Study questions on a nanobody against a DUF5615 family PIN-like protein

The target is a DUF5615 family PIN-like protein from Bacteroidota, and the sequence shown may be only one domain of it.

Target sequence: MKILFDQNISFRLVNRVKDIFPLAHQVREVGIENFSDREIWLYAQKENYIIVTFDSDFYDFSVIWGQPPKIILIKSFNQTSDNIEGLLRKHLKTIHAFSEDEELACLEIIDRASKK

The site is a mixed surface. Helices supply the target's F11, R28, E29, V30, E39, Y43 and E47, a strand supplies H25, and loops supply G31, I32, E33, N34, F35, S36 and Y49. Greasy and aromatic side chains (F11, V30, I32, F35, Y43) therefore lie among acidic ones (E29, E33, E39, E47), with R28 as a positive charge.

The binder is a nanobody, a single antibody domain that reaches its target mainly through three loops, CDR1, CDR2 and CDR3. Its residues are numbered sequentially along the chain, not by an antibody scheme.

Starting binder sequence: QVQLVESGGGLVQAGGSLRLSCAASGITFRRSTMAWYRQDPGKQRALVARILPIGMTKYDDSVKGRFTISRDNAKNTVHLQMNSLKPEDTAVYYCNAREEGSEEDYWGQGTQVTVSS

Backbone model:
Amino acid sequence: MKILFDQNISFRLVNRVKDIFPLAHQVREVGIENFSDREIWLYAQKENYIIVTFDSDFYDFSVIWGQPPKIILIKSFNQTSDNIEGLLRKHLKTIHAFSEDEELACLEIIDRASKK
Amino acid sequence: QVQLVESGGGLVQAGGSLRLSCAASGITFRRSTMAWYRQDPGKQRALVARILPIGMTKYDDSVKGRFTISRDNAKNTVHLQMNSLKPEDTAVYYCNAREEGSEEDYWGQGTQVTVSS
Repeated sequence: MKILFDQNISFRLVNRVKDIFPLAHQVREVGIENFSDREIWLYAQKENYIIVTFDSDFYDFSVIWGQPPKIILIKSFNQTSDNIEGLLRKHLKTIHAFSEDEELACLEIIDRASKK
Repeated sequence: QVQLVESGGGLVQAGGSLRLSCAASGITFRRSTMAWYRQDPGKQRALVARILPIGMTKYDDSVKGRFTISRDNAKNTVHLQMNSLKPEDTAVYYCNAREEGSEEDYWGQGTQVTVSS
């Protein structure tokens, strides 16, 4: 599966998860950092990316327009690269199942440790 | 070694047209995002137009409808067709390239565009 990380997710995280997501890119690595959220959504649709983001605007797009693209929304107060890497690895099986699901447009990953 | 060579700049009257060209070597052109930037004296370079490998484009609002970016993957060239030129379009124009999966920007030498009123 191809993962597209939005601008708020660091290049360090993207490089560190290449072992589990070898086709992953951050929006700057595909030249769309100047694009609107809607244009990024359209790019991901055309290029068969799943968008990984902290931004609920992409969830709103999934409600309005559905999939493709699929959206993974991470909800965490601890957005350090170490913590987000841990969340992605912890939920890797769920992410793979989601990527193959024919109906679900959005997967929410909620960090319970930061939930208070 | 990446090289980007711009051409096609010059002096033109307001309302006229110019076509900028950029020849690229040392990159995988078909998988590179190509762009044109402009620089006014004492200012930072600003995006004018960008074209992705898949053909999607982005334009600065001030040039929409007047400028068209295009690419020729067979010749490793990117072009900027500049129509309905205004004196405000006067600047040095730079070709920019970024390969897919890279953060590195490559720049050409720049070409002067001067639009007389």

In the starting model, CDR2 does much of the work. The binder's L52, I54 and M56 cover greasy parts of the target, while R50 pairs with the target's E33 and K58 with its E39. In CDR3, R98 also pairs with E33, G101 bonds backbone to backbone with E29, E103 lies against F11, and D105 pairs with R28. L47, from the framework, rests on N34.

Every structure here is a computer model, and every verdict on binding comes from a score predicted for the interface, not from an experiment. Each mutant is compared with the parent, meaning the best design so far. A change is carried forward only when the mutant replaces the parent.

Q: The first mutant carries S102D, which puts a negative charge in CDR3. What does it do to predicted binding?
A: It is expected to hurt, and the parent stays. S102 only grazes the target's R28 and E29, and D102 keeps just a faint touch on E29. The new negative charge near an acidic residue may be unwelcome, though such thin contacts explain little.

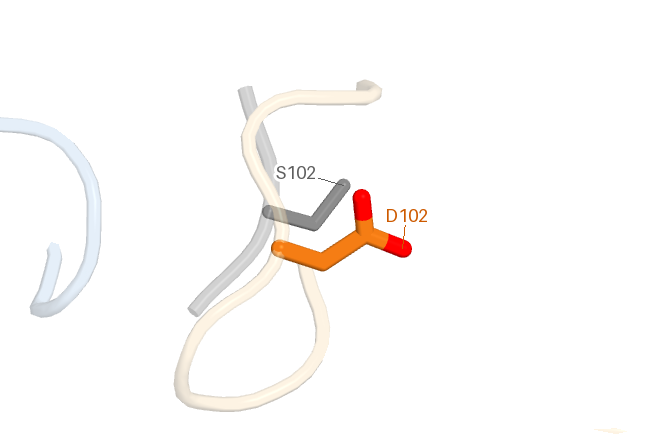
Close-up of S102D, with the old side chain in gray and the new one in orange; no target residue is close enough to be drawn. Each close-up shows one of several predicted models, with close polar atoms joined by dashes; the discussion ignores those that don't recur across predictions.

Q: In the middle of CDR2, L52R swaps a greasy side chain for a long, charged one. Does the site accept it?
A: The model predicts a large loss, so L52 stays. L52 nestles against the target's G31, I32, F35 and Y43, whereas the mutant has no reliable modelled placement. A likely reason is that a charge is poorly suited to such greasy surroundings.

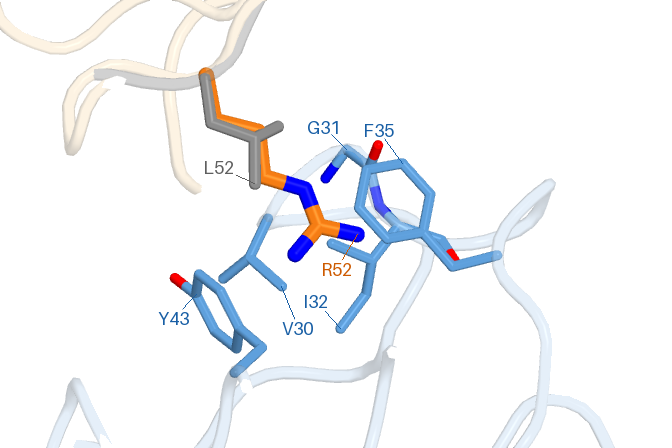
Close-up of L52R laid onto the parent's pose, with the target's V30, G31, I32, F35 and Y43.

Q: E99R reverses a charge in CDR3. How does the mutant compare with the parent?
A: Predicted binding is weaker, and the change is dropped. Both E99 and R99 make only marginal contact with the target's E29. On charge alone, arginine might seem the better neighbor for a glutamate, so the contacts do not explain this result.

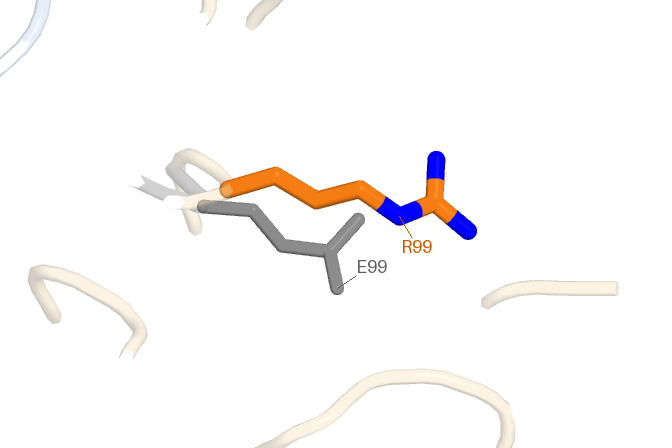
Close-up of E99R; no target residue is close enough to be drawn.

Q: G101T gives a side chain to a CDR3 glycine. What follows?
A: The change is predicted to impair binding severely, and the parent is kept. G101 bonds through its backbone to the backbone of the target's E29. The mutant cannot be placed with confidence, so the fate of that bond is unknown and the cause stays open.

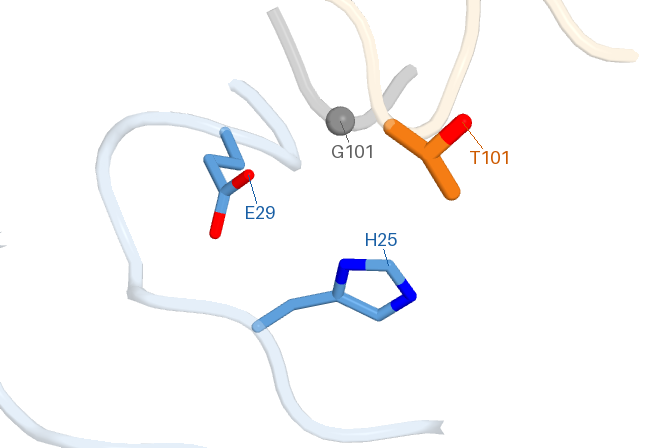
Close-up of G101T, with the target's H25 and E29.

Q: In CDR1, T33F replaces a small polar residue with a large aromatic one. Is there a benefit?
A: No: a large predicted loss, and T33 remains. T33 makes only light contact with the target's V30 and G31, and the model finds no trustworthy position for the mutant. The bulk of phenylalanine may be too much for this spot.

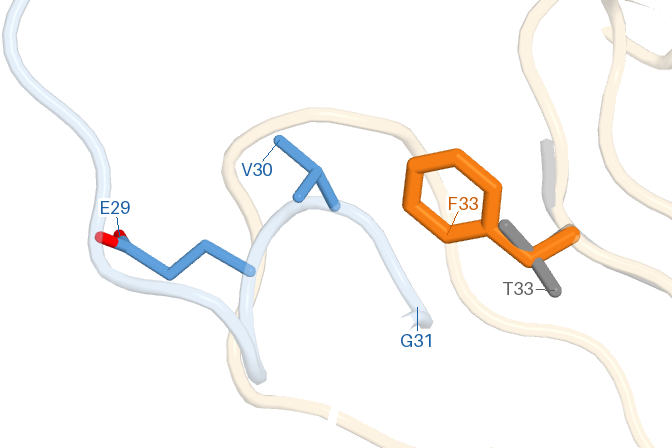
Close-up of T33F, with the target's E29, V30 and G31.

Q: The next mutant combines R50H in CDR2 with E100S in CDR3. How does the pair fare?
A: The modelled interaction gets much weaker, so neither change is kept. R50 pairs with the target's E33 and hydrogen-bonds to N34, while E100 scarcely meets E29. The mutant's pose is too uncertain to read. Histidine carries a positive charge less dependably than arginine, which may matter beside E33, but the pair cannot be separated.

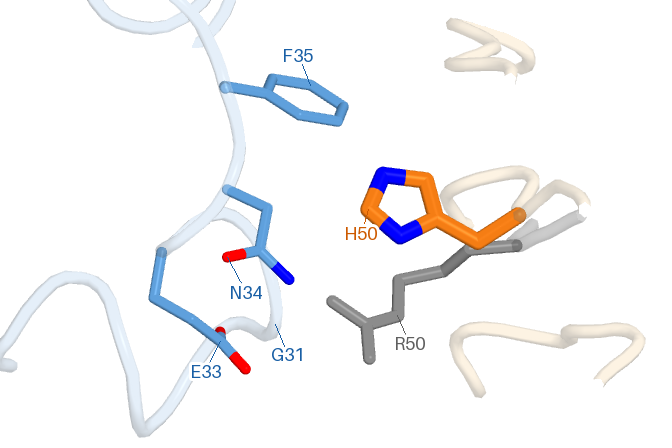
Close-up of R50H, with the target's G31, E33, N34 and F35.

Q: L52Y+K58G alters two CDR2 positions, one gaining an aromatic ring and the other losing its whole side chain. What is the verdict?
A: The pair is expected to hurt badly, and the parent stands. L52 fills a greasy patch of the target formed by G31, I32, F35 and Y43, while K58 lies on F35 and pairs with E39. Glycine cannot supply that charge, a plausible part of the loss, but with no dependable pose the blame cannot be divided.

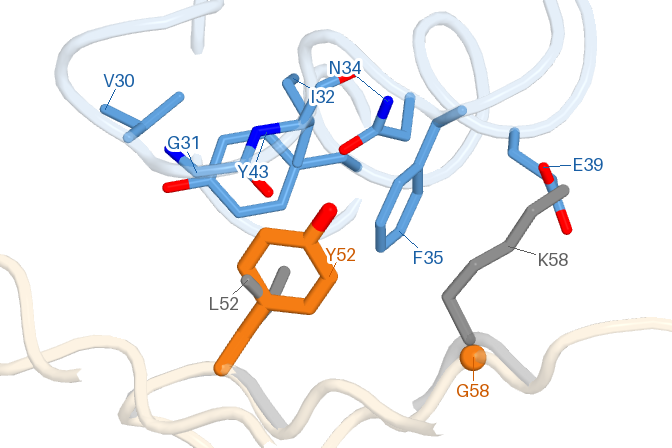
Close-up of L52Y and K58G laid onto the parent's pose, with the target's V30, G31, I32, N34, F35, E39 and Y43.

Q: S102P brings a rigid proline into CDR3. Can the loop take it?
A: Apparently not, since the model predicts a steep loss and S102 is retained. The serine offers the target's R28 and E29 very little, so lost contacts are a weak explanation. Proline's stiffness may disturb the loop, but the mutant's placement is too unsure to show it.

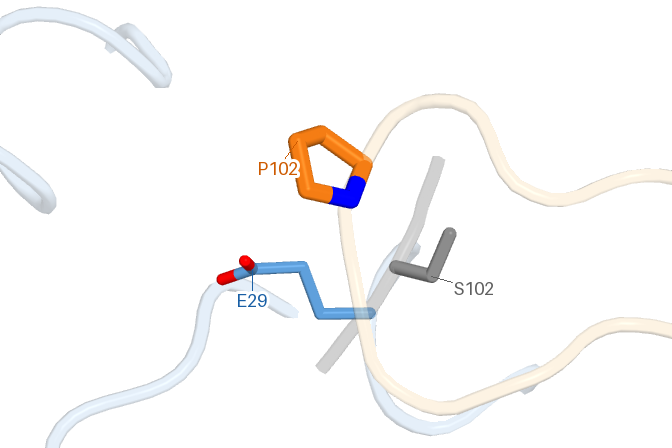
Close-up of S102P laid onto the parent's pose, with the target's E29.

Q: T33F+I54V joins a bulky CDR1 change to a slight trimming in CDR2. Does the combination work?
A: Predicted binding is far weaker, and both changes are dropped. I54 sits against the target's Y43 and E47, and T33 just reaches V30 and G31. No firm pose emerges for the mutant. T33F alone is also predicted to cost a great deal, so I54V cannot be judged here.

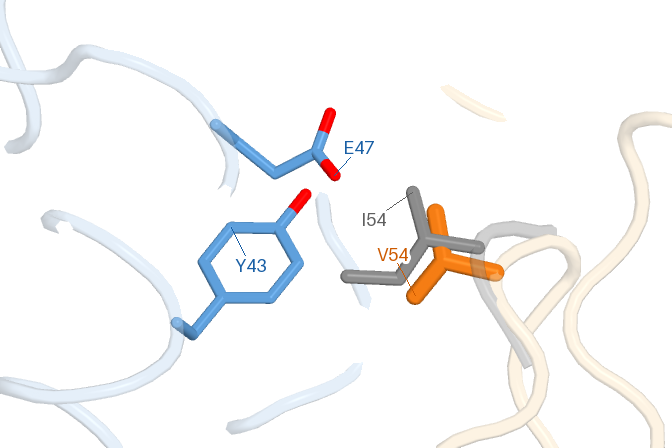
Close-up of I54V, with the target's Y43 and E47.

Q: I54L+K58N reshapes one greasy CDR2 side chain and removes the charge from another residue. What happens?
A: The mutant shows a large predicted loss, leaving the parent unchanged. I54 covers the target's Y43 and E47; K58 pairs with E39 and lies on F35. Asparagine has no charge to offer E39, which may contribute, but the modelled pose is unreliable and the two changes stay tangled.

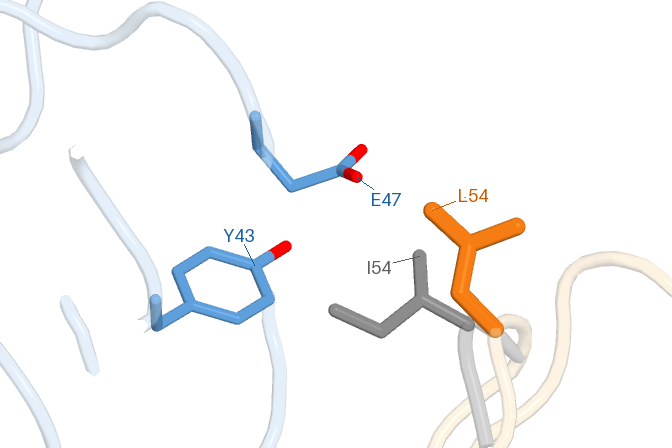
Close-up of I54L laid onto the parent's pose, with the target's Y43 and E47.

Q: G101N tries a polar side chain at the CDR3 glycine. Does it suit the position?
A: It is predicted to impair binding heavily, so G101 stays. The parent's backbone bond to the target's E29 does not need a side chain, yet the mutant's position cannot be modelled with confidence. The contacts give no clear reason.

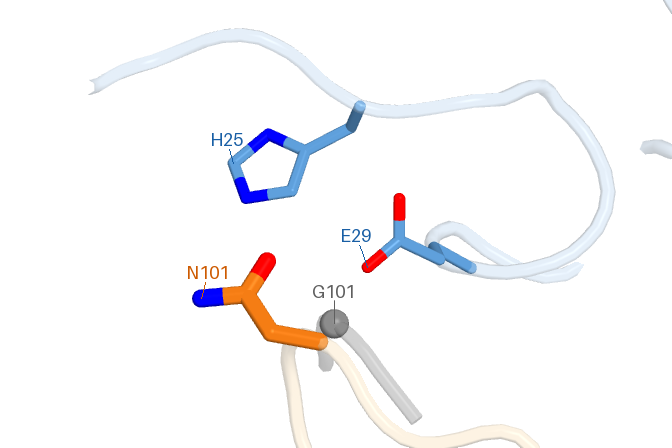
Close-up of G101N, with the target's H25 and E29.

Q: G101Y+E103I places an aromatic residue and a greasy one in CDR3. How does this mutant rank?
A: It is expected to help, and it becomes the new parent with both changes carried forward. Y101 keeps the backbone bond to the target's E29 and adds contact with H25 and V30. E103 touches F11 alone, whereas I103 meets F11, R28 and E29. The extra aromatic and greasy contact probably matters, but credit belongs to the pair.

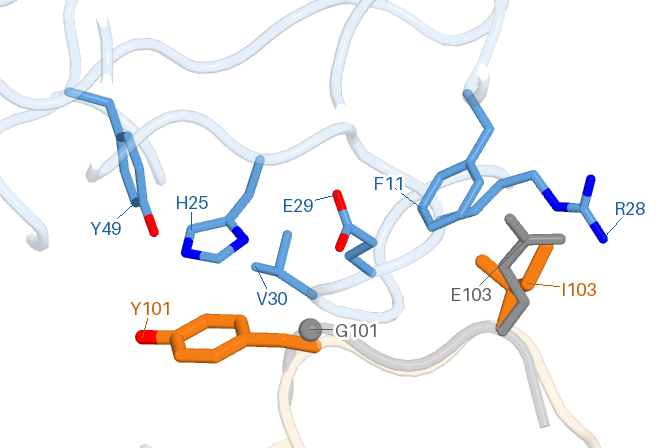
Close-up of G101Y and E103I, with the target's F11, H25, R28, E29, V30 and Y49.

Q: Starting from that parent, E100Y+Y101I moves the aromatic ring one position along CDR3. Is the shift tolerated?
A: The modelled interaction gets much weaker, and Y101 is kept. In the parent, Y101 touches the target's H25 and V30 and holds the backbone bond to E29, while E100 hardly reaches E29. The mutant has no settled pose. Losing the ring at 101 may hurt, but the two changes are not separated.

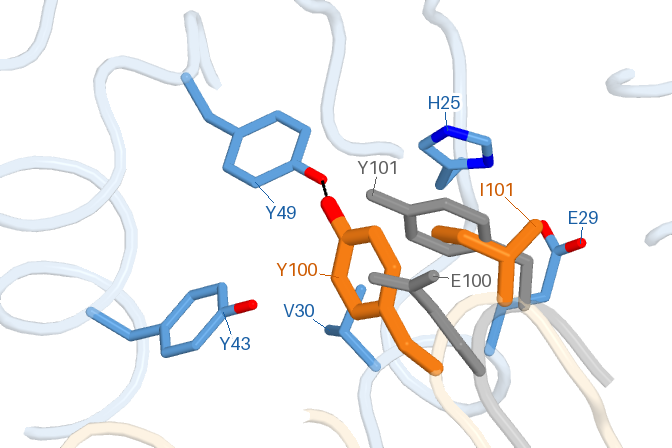
Close-up of Y101I and E100Y, with the target's H25, E29, V30, Y43 and Y49.

Q: I54H puts a polar ring in CDR2, this time as a single change. What is its effect?
A: A predicted loss, so I54 remains. The isoleucine rests on the target's Y43 and E47; the histidine merely skims K46 and E47. A polar side chain seems a poorer partner for Y43 than a greasy one.

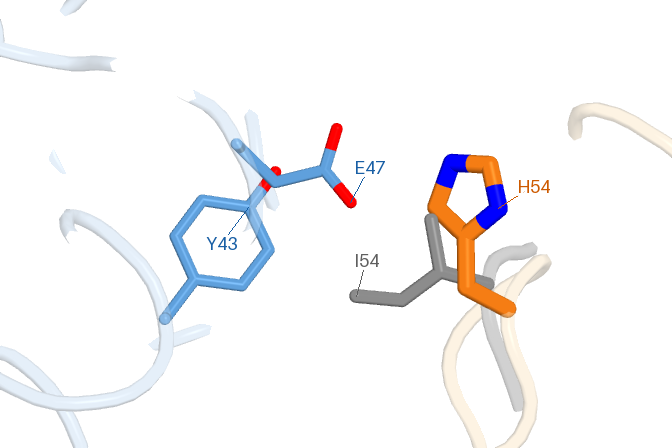
Close-up of I54H, with the target's Y43 and E47.

Q: R50K trades one positively charged CDR2 side chain for another. Does so mild a swap matter?
A: It does: binding is predicted to improve, and K50 joins the new parent. The lysine keeps the charge pair with the target's E33 and the hydrogen bond to N34, and its side chain adds a bond to the backbone of G31. That extra bond is a reasonable explanation for the gain.

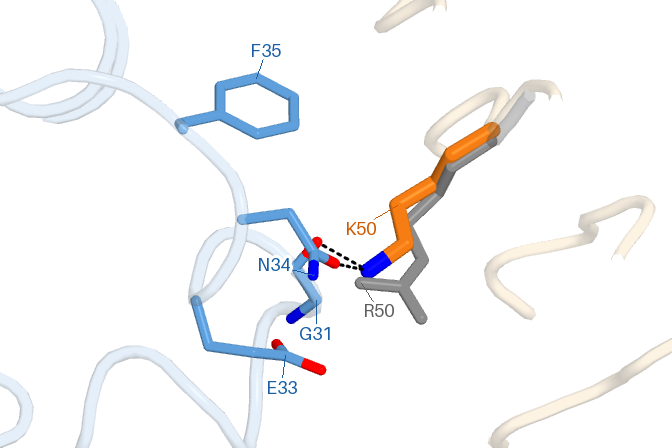
Close-up of R50K, with the target's G31, E33, N34 and F35.

Q: L52F keeps CDR2 greasy at this position but makes the side chain larger and aromatic. Is it a fair substitute?
A: Not by prediction, which gives a large loss, and L52 is kept. The leucine touches the target's G31, I32, F35 and Y43, while the mutant finds no convincing pose. Being greasy is evidently not enough, and the size or shape of the ring may be the problem.

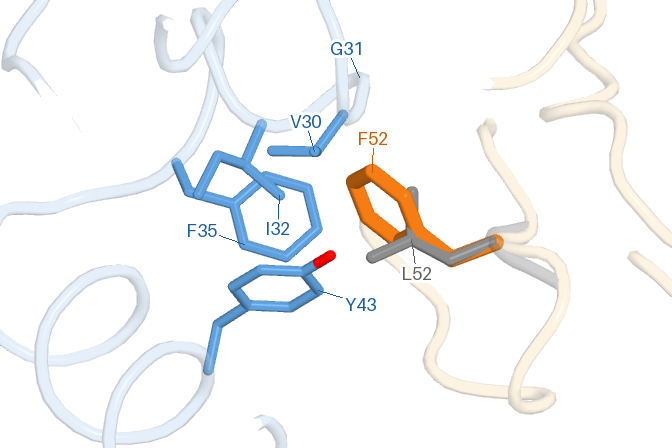
Close-up of L52F laid onto the parent's pose, with the target's V30, G31, I32, F35 and Y43.

Q: I54H+M56V changes two greasy CDR2 positions together. How does the mutant compare?
A: It is predicted to bind less well, and the parent holds. H54 has no lasting contact with the target, and V56 keeps F35 but loses Y43, as the shorter side chain might suggest. Unchanged L52 also loses G31 and I32. I54H is predicted to hurt by itself, so M56V's share is unclear.

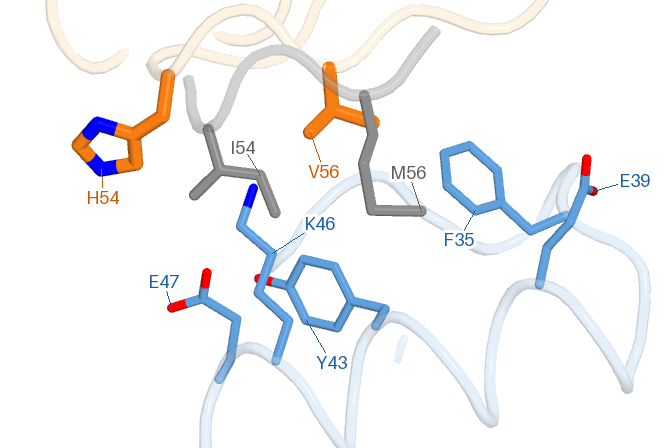
Close-up of M56V and I54H, with the target's F35, E39, Y43, K46 and E47.

Q: E100Y now appears alone in CDR3, beside the retained Y101. Does it add anything?
A: It adds contacts, yet predicted binding is weaker and E100 stays. The glutamate only brushes the target's E29, whereas Y100 reaches V30 and hydrogen-bonds to Y43. These gains do not explain the verdict, a reminder that more contacts need not mean a better score.

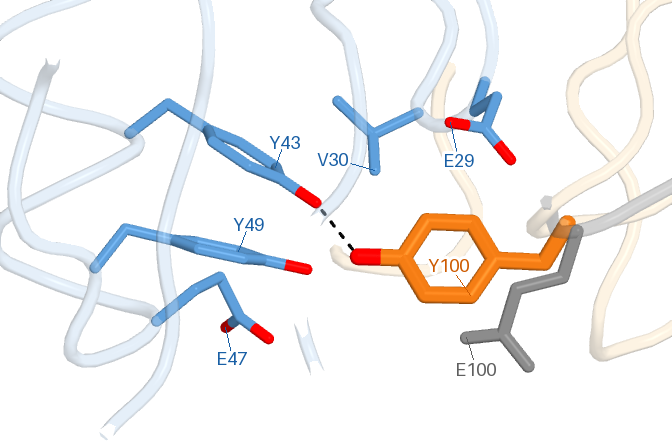
Close-up of E100Y, with the target's E29, V30, Y43, E47 and Y49.

Q: R98K+S102I changes two CDR3 residues, one keeping its charge and one turning greasy. What is the result?
A: This pair carries a large predicted loss, and the parent is unchanged. R98's side chain bonds to the backbone of the target's R28 and pairs with E33; K98 only glances off R28, and I102 has no stable contact. Elsewhere, L47 loses N34, L52 loses G31 and I103 loses R28. The missing charge pair likely matters, though S102I may share the blame.

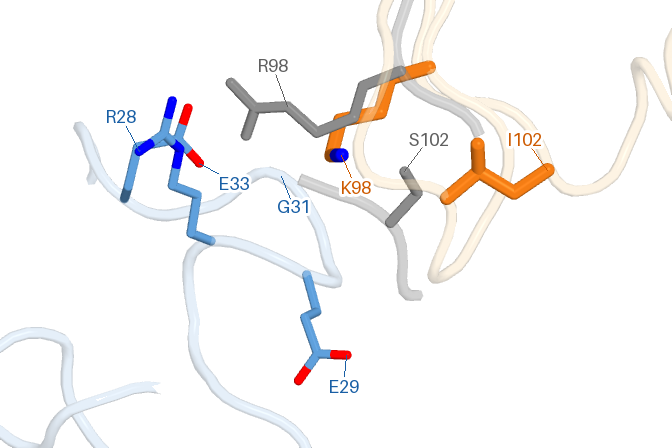
Close-up of R98K and S102I, with the target's R28, E29, G31 and E33.

The best design overall is therefore the parent carrying R50K, G101Y and E103I. Its predicted binding is far stronger than that of the starting design, and its interface is modelled with confidence.

Final binder sequence: QVQLVESGGGLVQAGGSLRLSCAASGITFRRSTMAWYRQDPGKQRALVAKILPIGMTKYDDSVKGRFTISRDNAKNTVHLQMNSLKPEDTAVYYCNAREEYSIEDYWGQGTQVTVSS

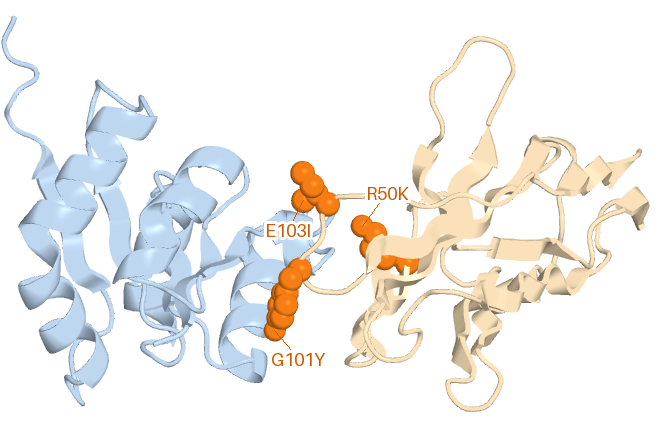
The whole final complex, with the target in pale blue, the binder in pale orange, and the side chains that differ from the start as orange spheres.

What does this target want from a binder? The predictions favor a greasy CDR2 center. Leucine at 52 suits G31, I32, F35 and Y43, and arginine and phenylalanine there each bring a large predicted loss, as does tyrosine when paired with K58G. Isoleucine at 54 suits Y43 and E47 better than histidine does; valine and leucine were tried only alongside other changes, so they remain unsettled. Methionine at 56 covers F35 and Y43, but its one replacement was also part of a pair.

Around that center, the predictions favor positive charges facing the target's acids: lysine at 50 for E33, with added bonds to G31 and N34, lysine at 58 for E39, and arginine at 98 for E33. The evidence against replacing K58 or R98 comes only from paired changes.

In CDR3, tyrosine at 101 and isoleucine at 103 are favored together, reaching H25, V30, F11 and R28. Threonine or asparagine at 101 is best avoided, at least in the starting background. The predictions also advise against phenylalanine at 33, arginine at 99, tyrosine at 100, and aspartate or proline at 102, even though the residues already there touch the target only lightly.